Biochemist: The target is a bacterial N-acetylglutamate synthase of the GNAT family.

Target sequence: MSKIEIRKGQIGDLPQVLELVKELAEYERAAHEVENTVEQMEIDGFGANPIFGFFVAEQENKIVGISLYYYRYSTWKGKVLYLEDIIVTEKMRGQNIGYQLFERTIQHAKDEGCKRMTWQVLEWNEPALNFYRKFGAQFDPEWVNGILTFS

Starting minibinder: SSLELRESGLSRDEKRAELLEMLSEIAGDIASREELEAVAEFLADNPEAMEAFLNGYDDYVLQFSKSSIERAREAYNALYQYAFDAYEEARR

Backbone model:
Amino acid sequence: MSKIEIRKGQIGDLPQVLELVKELAEYERAAHEVENTVEQMEIDGFGANPIFGFFVAEQENKIVGISLYYYRYSTWKGKVLYLEDIIVTEKMRGQNIGYQLFERTIQHAKDEGCKRMTWQVLEWNEPALNFYRKFGAQFDPEWVNGILTFS
Amino acid sequence: SSLELRESGLSRDEKRAELLEMLSEIAGDIASREELEAVAEFLADNPEAMEAFLNGYDDYVLQFSKSSIERAREAYNALYQYAFDAYEEARR
Repeated sequence: MSKIEIRKGQIGDLPQVLELVKELAEYERAAHEVENTVEQMEIDGFGANPIFGFFVAEQENKIVGISLYYYRYSTWKGKVLYLEDIIVTEKMRGQNIGYQLFERTIQHAKDEGCKRMTWQVLEWNEPALNFYRKFGAQFDPEWVNGILTFS
Repeated sequence: SSLELRESGLSRDEKRAELLEMLSEIAGDIASREELEAVAEFLADNPEAMEAFLNGYDDYVLQFSKSSIERAREAYNALYQYAFDAYEEARR
């Protein structure tokens, strides 16, 4: 297997990043829910006021995985990194790429002075919950998500 | 967990028990207990196969943490099938 490099994402990576997002959405039978575009991601990640960042896993100049994050502000803890997605293309799963992206994101959170890294996992997903608990994570299911949709 | 299996000094029986628990979580709905035990024993006895399974397990749980219940179960069942196929191939 060719060498995999984990590196900080760049603006030119965004077309391939969106393709990975669409790959996952297709597996979820939700491809129509992807409304984002490369142009929007360029503005939101690399414009005057960036609101997200990401790492890529690259093999032979192809992006085979991503870890995408943004920040929340806790009035008690300050800057907190929120992990939005880890995605590895189907052909490359099982090569520890997702784990490497996860660890790189943890290190980034520490380097940025974040007090926490947070993410979501569905409550019924026992294999993922057990993995995260053994990794040291704690879960608090008391909070629900509120959503207002604006057209 | 994969971390416990990779870096601990667990006995063969302890490895088998942990692998059986992991396999039951991802495939208890599609495989008999007898089959799960056979695959767990195979993985505990074959370090290369165990490492491949653990790499897959870690990547799949990270990838599908926010998937719908139906899609996550399909993914976990496919991960199990990969391990089962390796067990079957080794028997031939």

All structures and effects on binding here are computed rather than measured.

What happens with glutamate in place of the binder's Gln63 and arginine in place of Lys66?

Structural biologist: The pair is predicted to impair binding. Gln63 originally hydrogen-bonds to the backbone of target Val88, while Lys66 forms salt bridges with target Glu84 and Asp85. The mutant cannot be placed reliably, so its contacts offer no explanation.

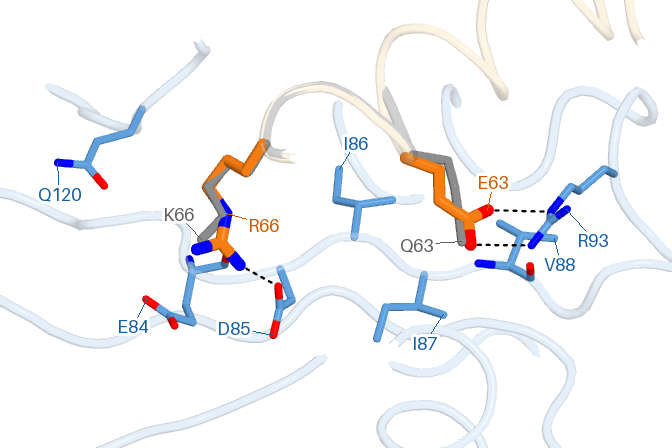
Glutamate in place of Gln63 and arginine in place of Lys66, with old side chains gray, new ones orange, and target residues, including Glu84, Asp85 and Val88, blue. In every panel, a dashed line is a polar contact in that particular model; the description keeps to bonds found in a majority of the models.

Biochemist: And proline in place of Ser68, in the binder's loop?

Structural biologist: Predicted binding is about the same, so the starting design stays. Ser68 hydrogen-bonds through its backbone to target Glu28. Proline, which has no amide hydrogen, rests against that residue instead, and small gains nearby may compensate.

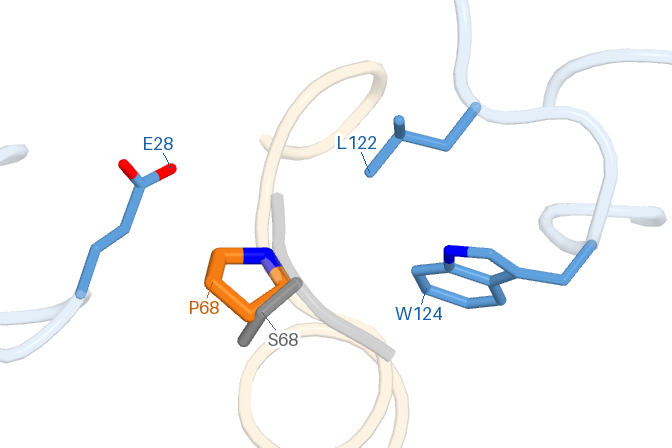
Proline in place of Ser68, with target Glu28, Leu122 and Trp124.

Biochemist: What about serine in place of Leu62 and arginine in place of Gln63?

Structural biologist: This mutant is predicted to bind far more weakly. Leu62, on helix 4, sits among target Tyr99, Phe102, Phe131 and Tyr132. A small polar serine would probably fill that aromatic pocket poorly, though arginine may also contribute, and the mutant's position is uncertain.

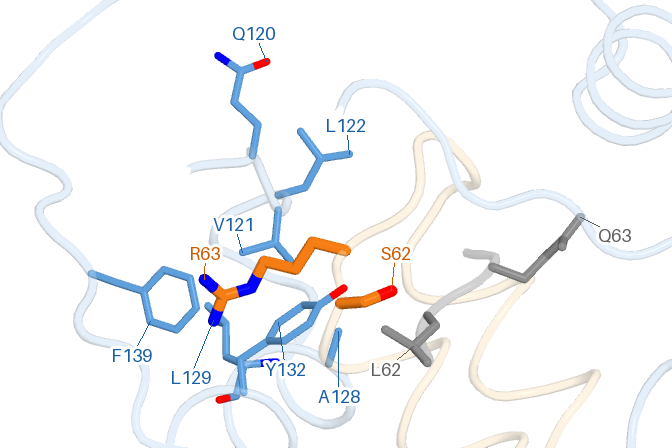
Serine in place of Leu62 and arginine in place of Gln63, overlaid on the earlier design's pose, with target Val121, Leu122 and Tyr132.

Biochemist: How about phenylalanine in place of Tyr57 and valine in place of Tyr76?

Structural biologist: They are predicted to impair binding severely. Tyr57 only grazes target Pro127, whereas Tyr76, on helix 5, lies against it and hydrogen-bonds to target Asn125. Valine lacks that reach and hydroxyl, a plausible cause, but no dependable arrangement emerges to confirm it.

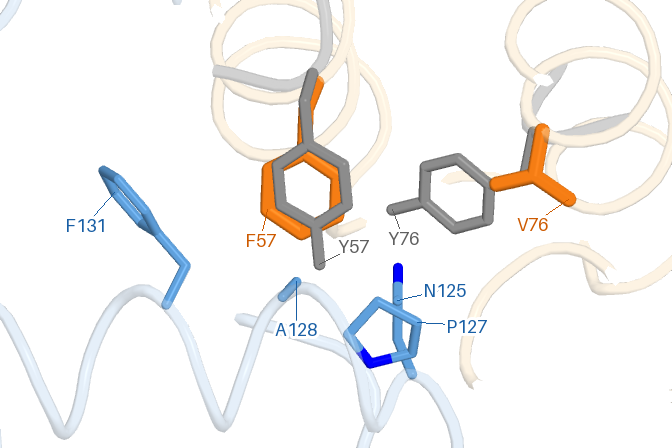
Valine in place of Tyr76 and phenylalanine in place of Tyr57, with target Asn125 and Pro127.

Biochemist: Methionine in place of Leu3, with arginine in place of Ile26?

Structural biologist: Much weaker binding is predicted. Leu3 touches target Phe135, and Ile26 touches target Pro127. A charge may suit that nonpolar contact badly, but with paired edits and no trustworthy placement, the cause stays open.

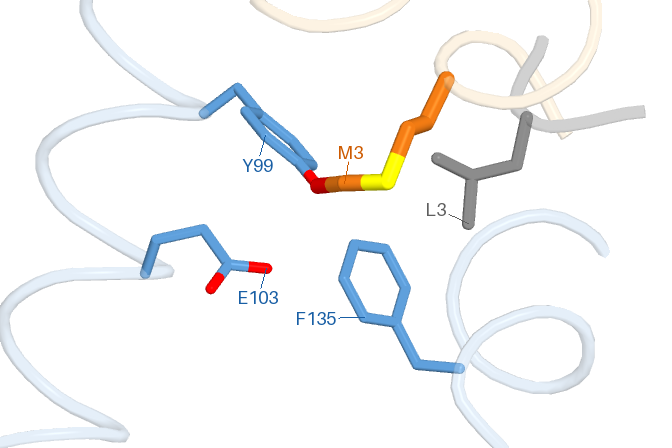
Methionine in place of Leu3, with target Tyr99, Glu103 and Phe135.

Biochemist: What do aspartate in place of Glu25 and alanine in place of Ser65 do?

Structural biologist: They leave predicted binding essentially unchanged and are not kept. Aspartate, on helix 2, preserves the hydrogen bond to target Asn130. Alanine, in the loop, loses those to target Tyr132 and Asn125 but retains the backbone pairing with target Leu122.

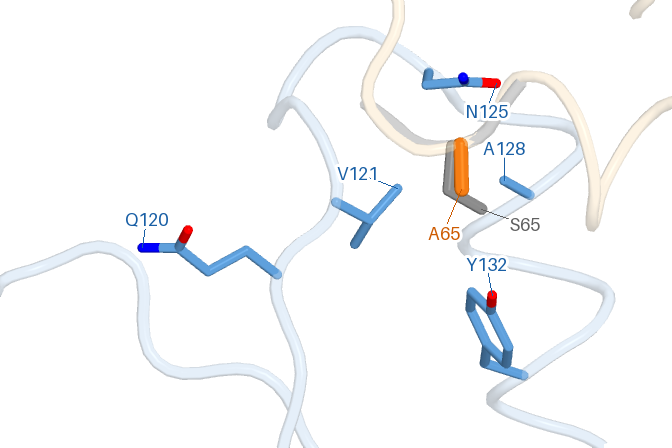
Alanine in place of Ser65, with target Val121, Asn125 and Tyr132.

Biochemist: And arginine in place of Ile69, with valine in place of Arg71?

Structural biologist: This mutant is predicted to bind more tightly and becomes the best design so far. Both edits lie on helix 5. Arg69 leans on target Trp124 as isoleucine does. Val71 stays against target Tyr27 and Glu28 while removing a positive charge near target Arg29. That relief may outweigh the helix's lost backbone hydrogen bonds to target Tyr27, though neither edit is tested alone.

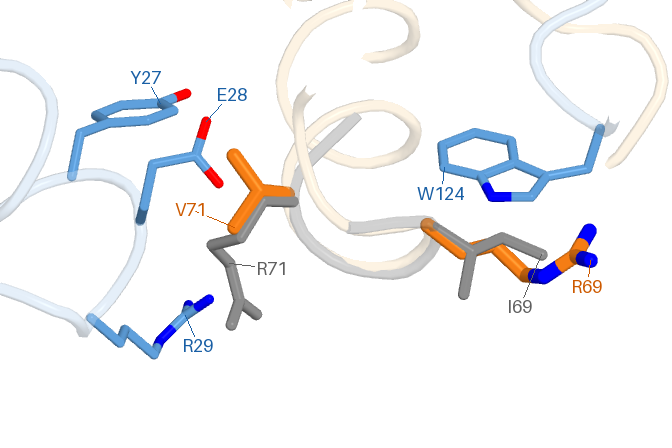
Valine in place of Arg71 and arginine in place of Ile69, with target Tyr27, Glu28, Arg29 and Trp124.

Biochemist: From there, what about phenylalanine in place of Leu62 and tyrosine in place of Arg69?

Structural biologist: Together they are predicted to impair binding. Both positions keep their partners, but binder Asp58 and Asp59 lose contact with target Tyr99. Perhaps the larger ring in the pocket displaces helix 4, although tyrosine could share the blame.

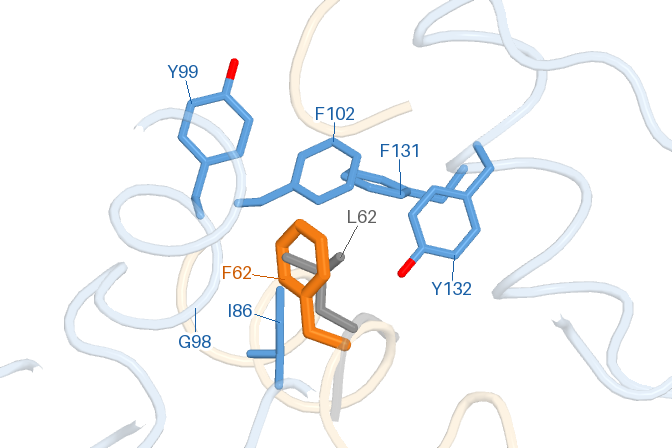
Phenylalanine in place of Leu62, with target Tyr99, Phe102, Phe131 and Tyr132.

Biochemist: What does arginine in place of Tyr76 do alone?

Structural biologist: It is predicted to impair binding greatly, leaving no credible bound arrangement. This isolates the importance of Tyr76. Its flat ring and hydroxyl presumably fit target Pro127 and Asn125 in a way a flexible, charged chain cannot.

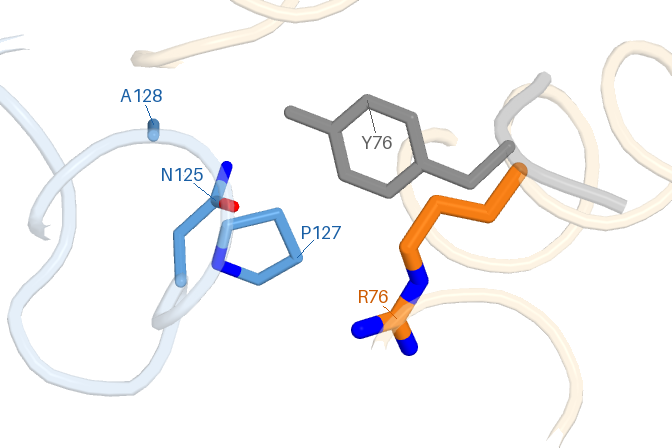
Arginine in place of Tyr76, with target Asn125, Pro127 and Ala128.

Biochemist: And alanine in place of Ser65, with arginine in place of Lys66?

Structural biologist: The mutant is predicted to bind more weakly. Alanine gives up the hydrogen bond to target Tyr132, while arginine keeps the salt bridges to target Glu84 and Asp85. Since an earlier mutant tolerates this alanine, I suspect arginine, but its contacts do not show why.

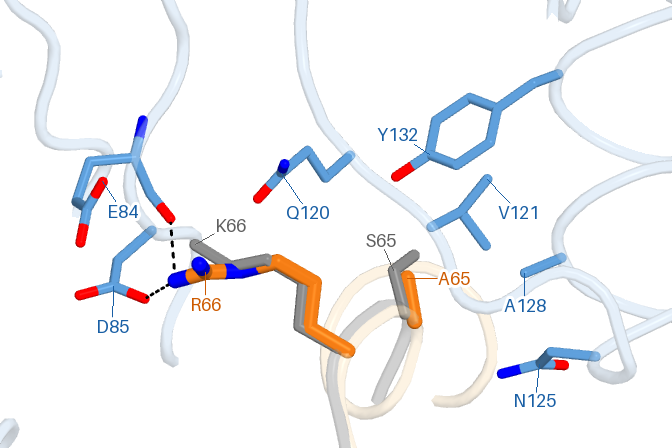
Alanine in place of Ser65 and arginine in place of Lys66, with target Glu84, Asp85 and Tyr132.

Biochemist: How about arginine in place of Gly56?

Structural biologist: That edit is predicted to improve binding and joins the best design so far. Glycine, on helix 4, hardly reaches target Gly94. Arginine lies against it and hydrogen-bonds to the backbone of target Arg93, so a long hydrogen-bond donor seems to suit this target loop.

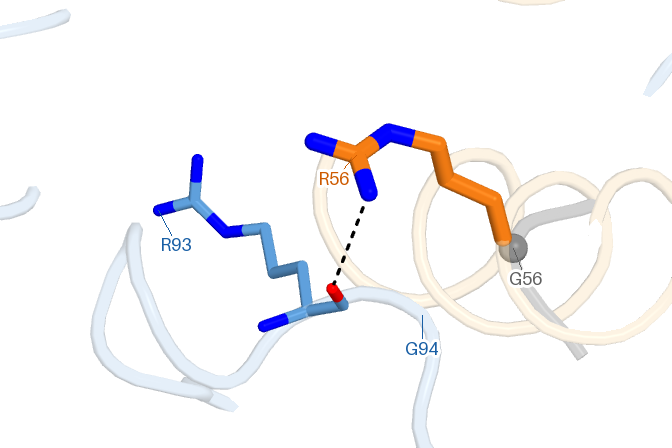
Arginine in place of Gly56, with target Arg93 and Gly94.

Biochemist: What about aspartate in place of Glu25 and tyrosine in place of Arg56?

Structural biologist: Weaker binding is predicted, so Arg56 stays. Aspartate keeps the bond to target Asn130 and adds contact with target Pro127. Tyrosine touches target Arg93 and Gly94 but loses the hydrogen bond to the backbone, which may be the cost.

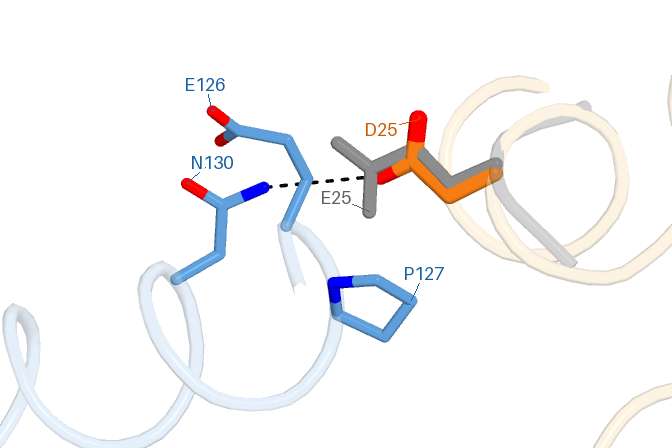
Aspartate in place of Glu25, with target Glu126, Pro127 and Asn130.

Biochemist: Tyrosine in place of both Glu74 and Ala75?

Structural biologist: Little change in binding is predicted, and neither edit is carried forward. On helix 5, Tyr75 meets target Tyr27 more fully than alanine does, but Tyr74 forfeits a salt bridge with target Arg29. The gains and losses may cancel.

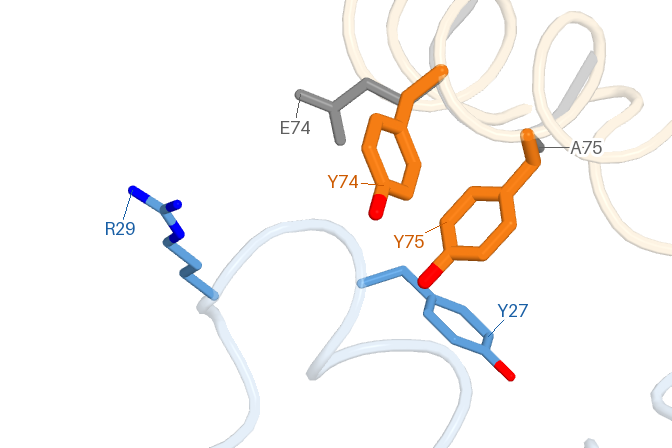
Tyrosine in place of both Ala75 and Glu74, with target Tyr27 and Arg29.

Biochemist: And tyrosine in place of Ser65, with tryptophan in place of Arg69?

Structural biologist: This mutant is predicted to bind much more weakly. Tryptophan keeps the contact with target Trp124. Tyr65 reaches target Glu84, Trp119 and Gln120 but loses serine's hydrogen bond to target Tyr132. Binder Lys66 also leaves target Gln120, and binder Glu25 nears the like-charged target Glu126. Crowding at the loop is possible, though the contacts do not clearly explain so large a loss.

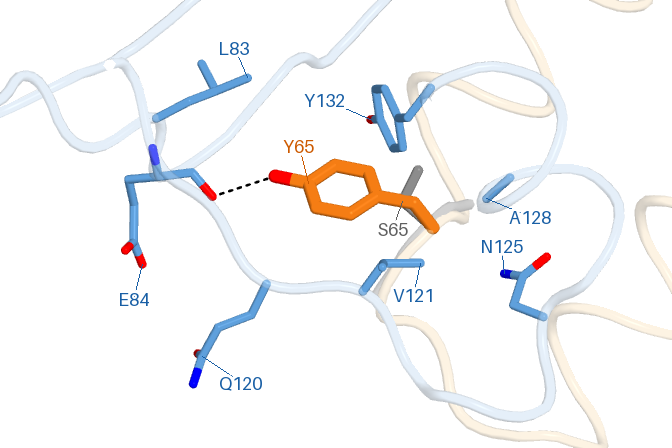
Tyrosine in place of Ser65, with target Glu84, Gln120, Val121 and Tyr132.

Biochemist: What about aspartate in place of Glu25 and threonine in place of Gln63?

Structural biologist: The pair is predicted to improve binding, and both are kept. Aspartate again holds target Asn130 and touches Pro127. Threonine lets go of target Arg93 but preserves the contact with target Ile87 and the hydrogen bond to the Val88 backbone. Binder Leu62 and Phe64 now reach target Ile86 and Leu24, respectively, while some other contacts lapse. A shorter side chain may seat helix 4 better, but neither edit is isolated.

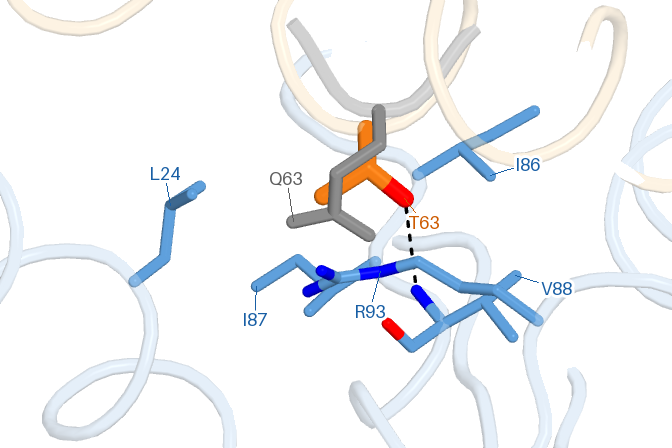
Threonine in place of Gln63, with target Leu24, Ile87, Val88 and Arg93.

Biochemist: Which design is best overall?

Structural biologist: That one, which is predicted to bind far more tightly than the start. It carries Asp25, Arg56, Thr63, Arg69 and Val71.

Its sequence is: SSLELRESGLSRDEKRAELLEMLSDIAGDIASREELEAVAEFLADNPEAMEAFLNRYDDYVLTFSKSSREVAREAYNALYQYAFDAYEEARR

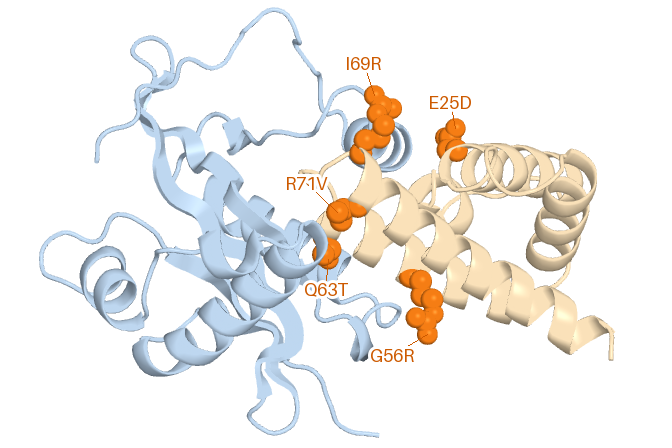
The final complex, with the target pale blue, the binder pale orange and side chains that differ from the start as orange spheres.

Biochemist: So what does this target want from a binder?

Structural biologist: The predictions favor an interface built on helix 4, the following loop and helix 5. On helix 4, Leu62 fills the target's aromatic pocket, while Arg56, Asp59 and a compact, polar Thr63 hydrogen-bond to target backbone. In the loop, a small residue at 65 pairs with the backbone of target Leu122, and Lys66 meets the acidic target Glu84 and Asp85. On helix 5, Tyr76 covers target Asn125 and Pro127, and Arg69 on target Trp124 is favored together with an uncharged Val71. Either acidic residue at binder position 25 reaches target Asn130.

The clearest thing to avoid is losing Tyr76. With less certainty, because the edits come in pairs, the predictions also disfavor serine or phenylalanine at binder position 62, a charge at 63, tyrosine at 56 or 65, and arginine at 26 or 66.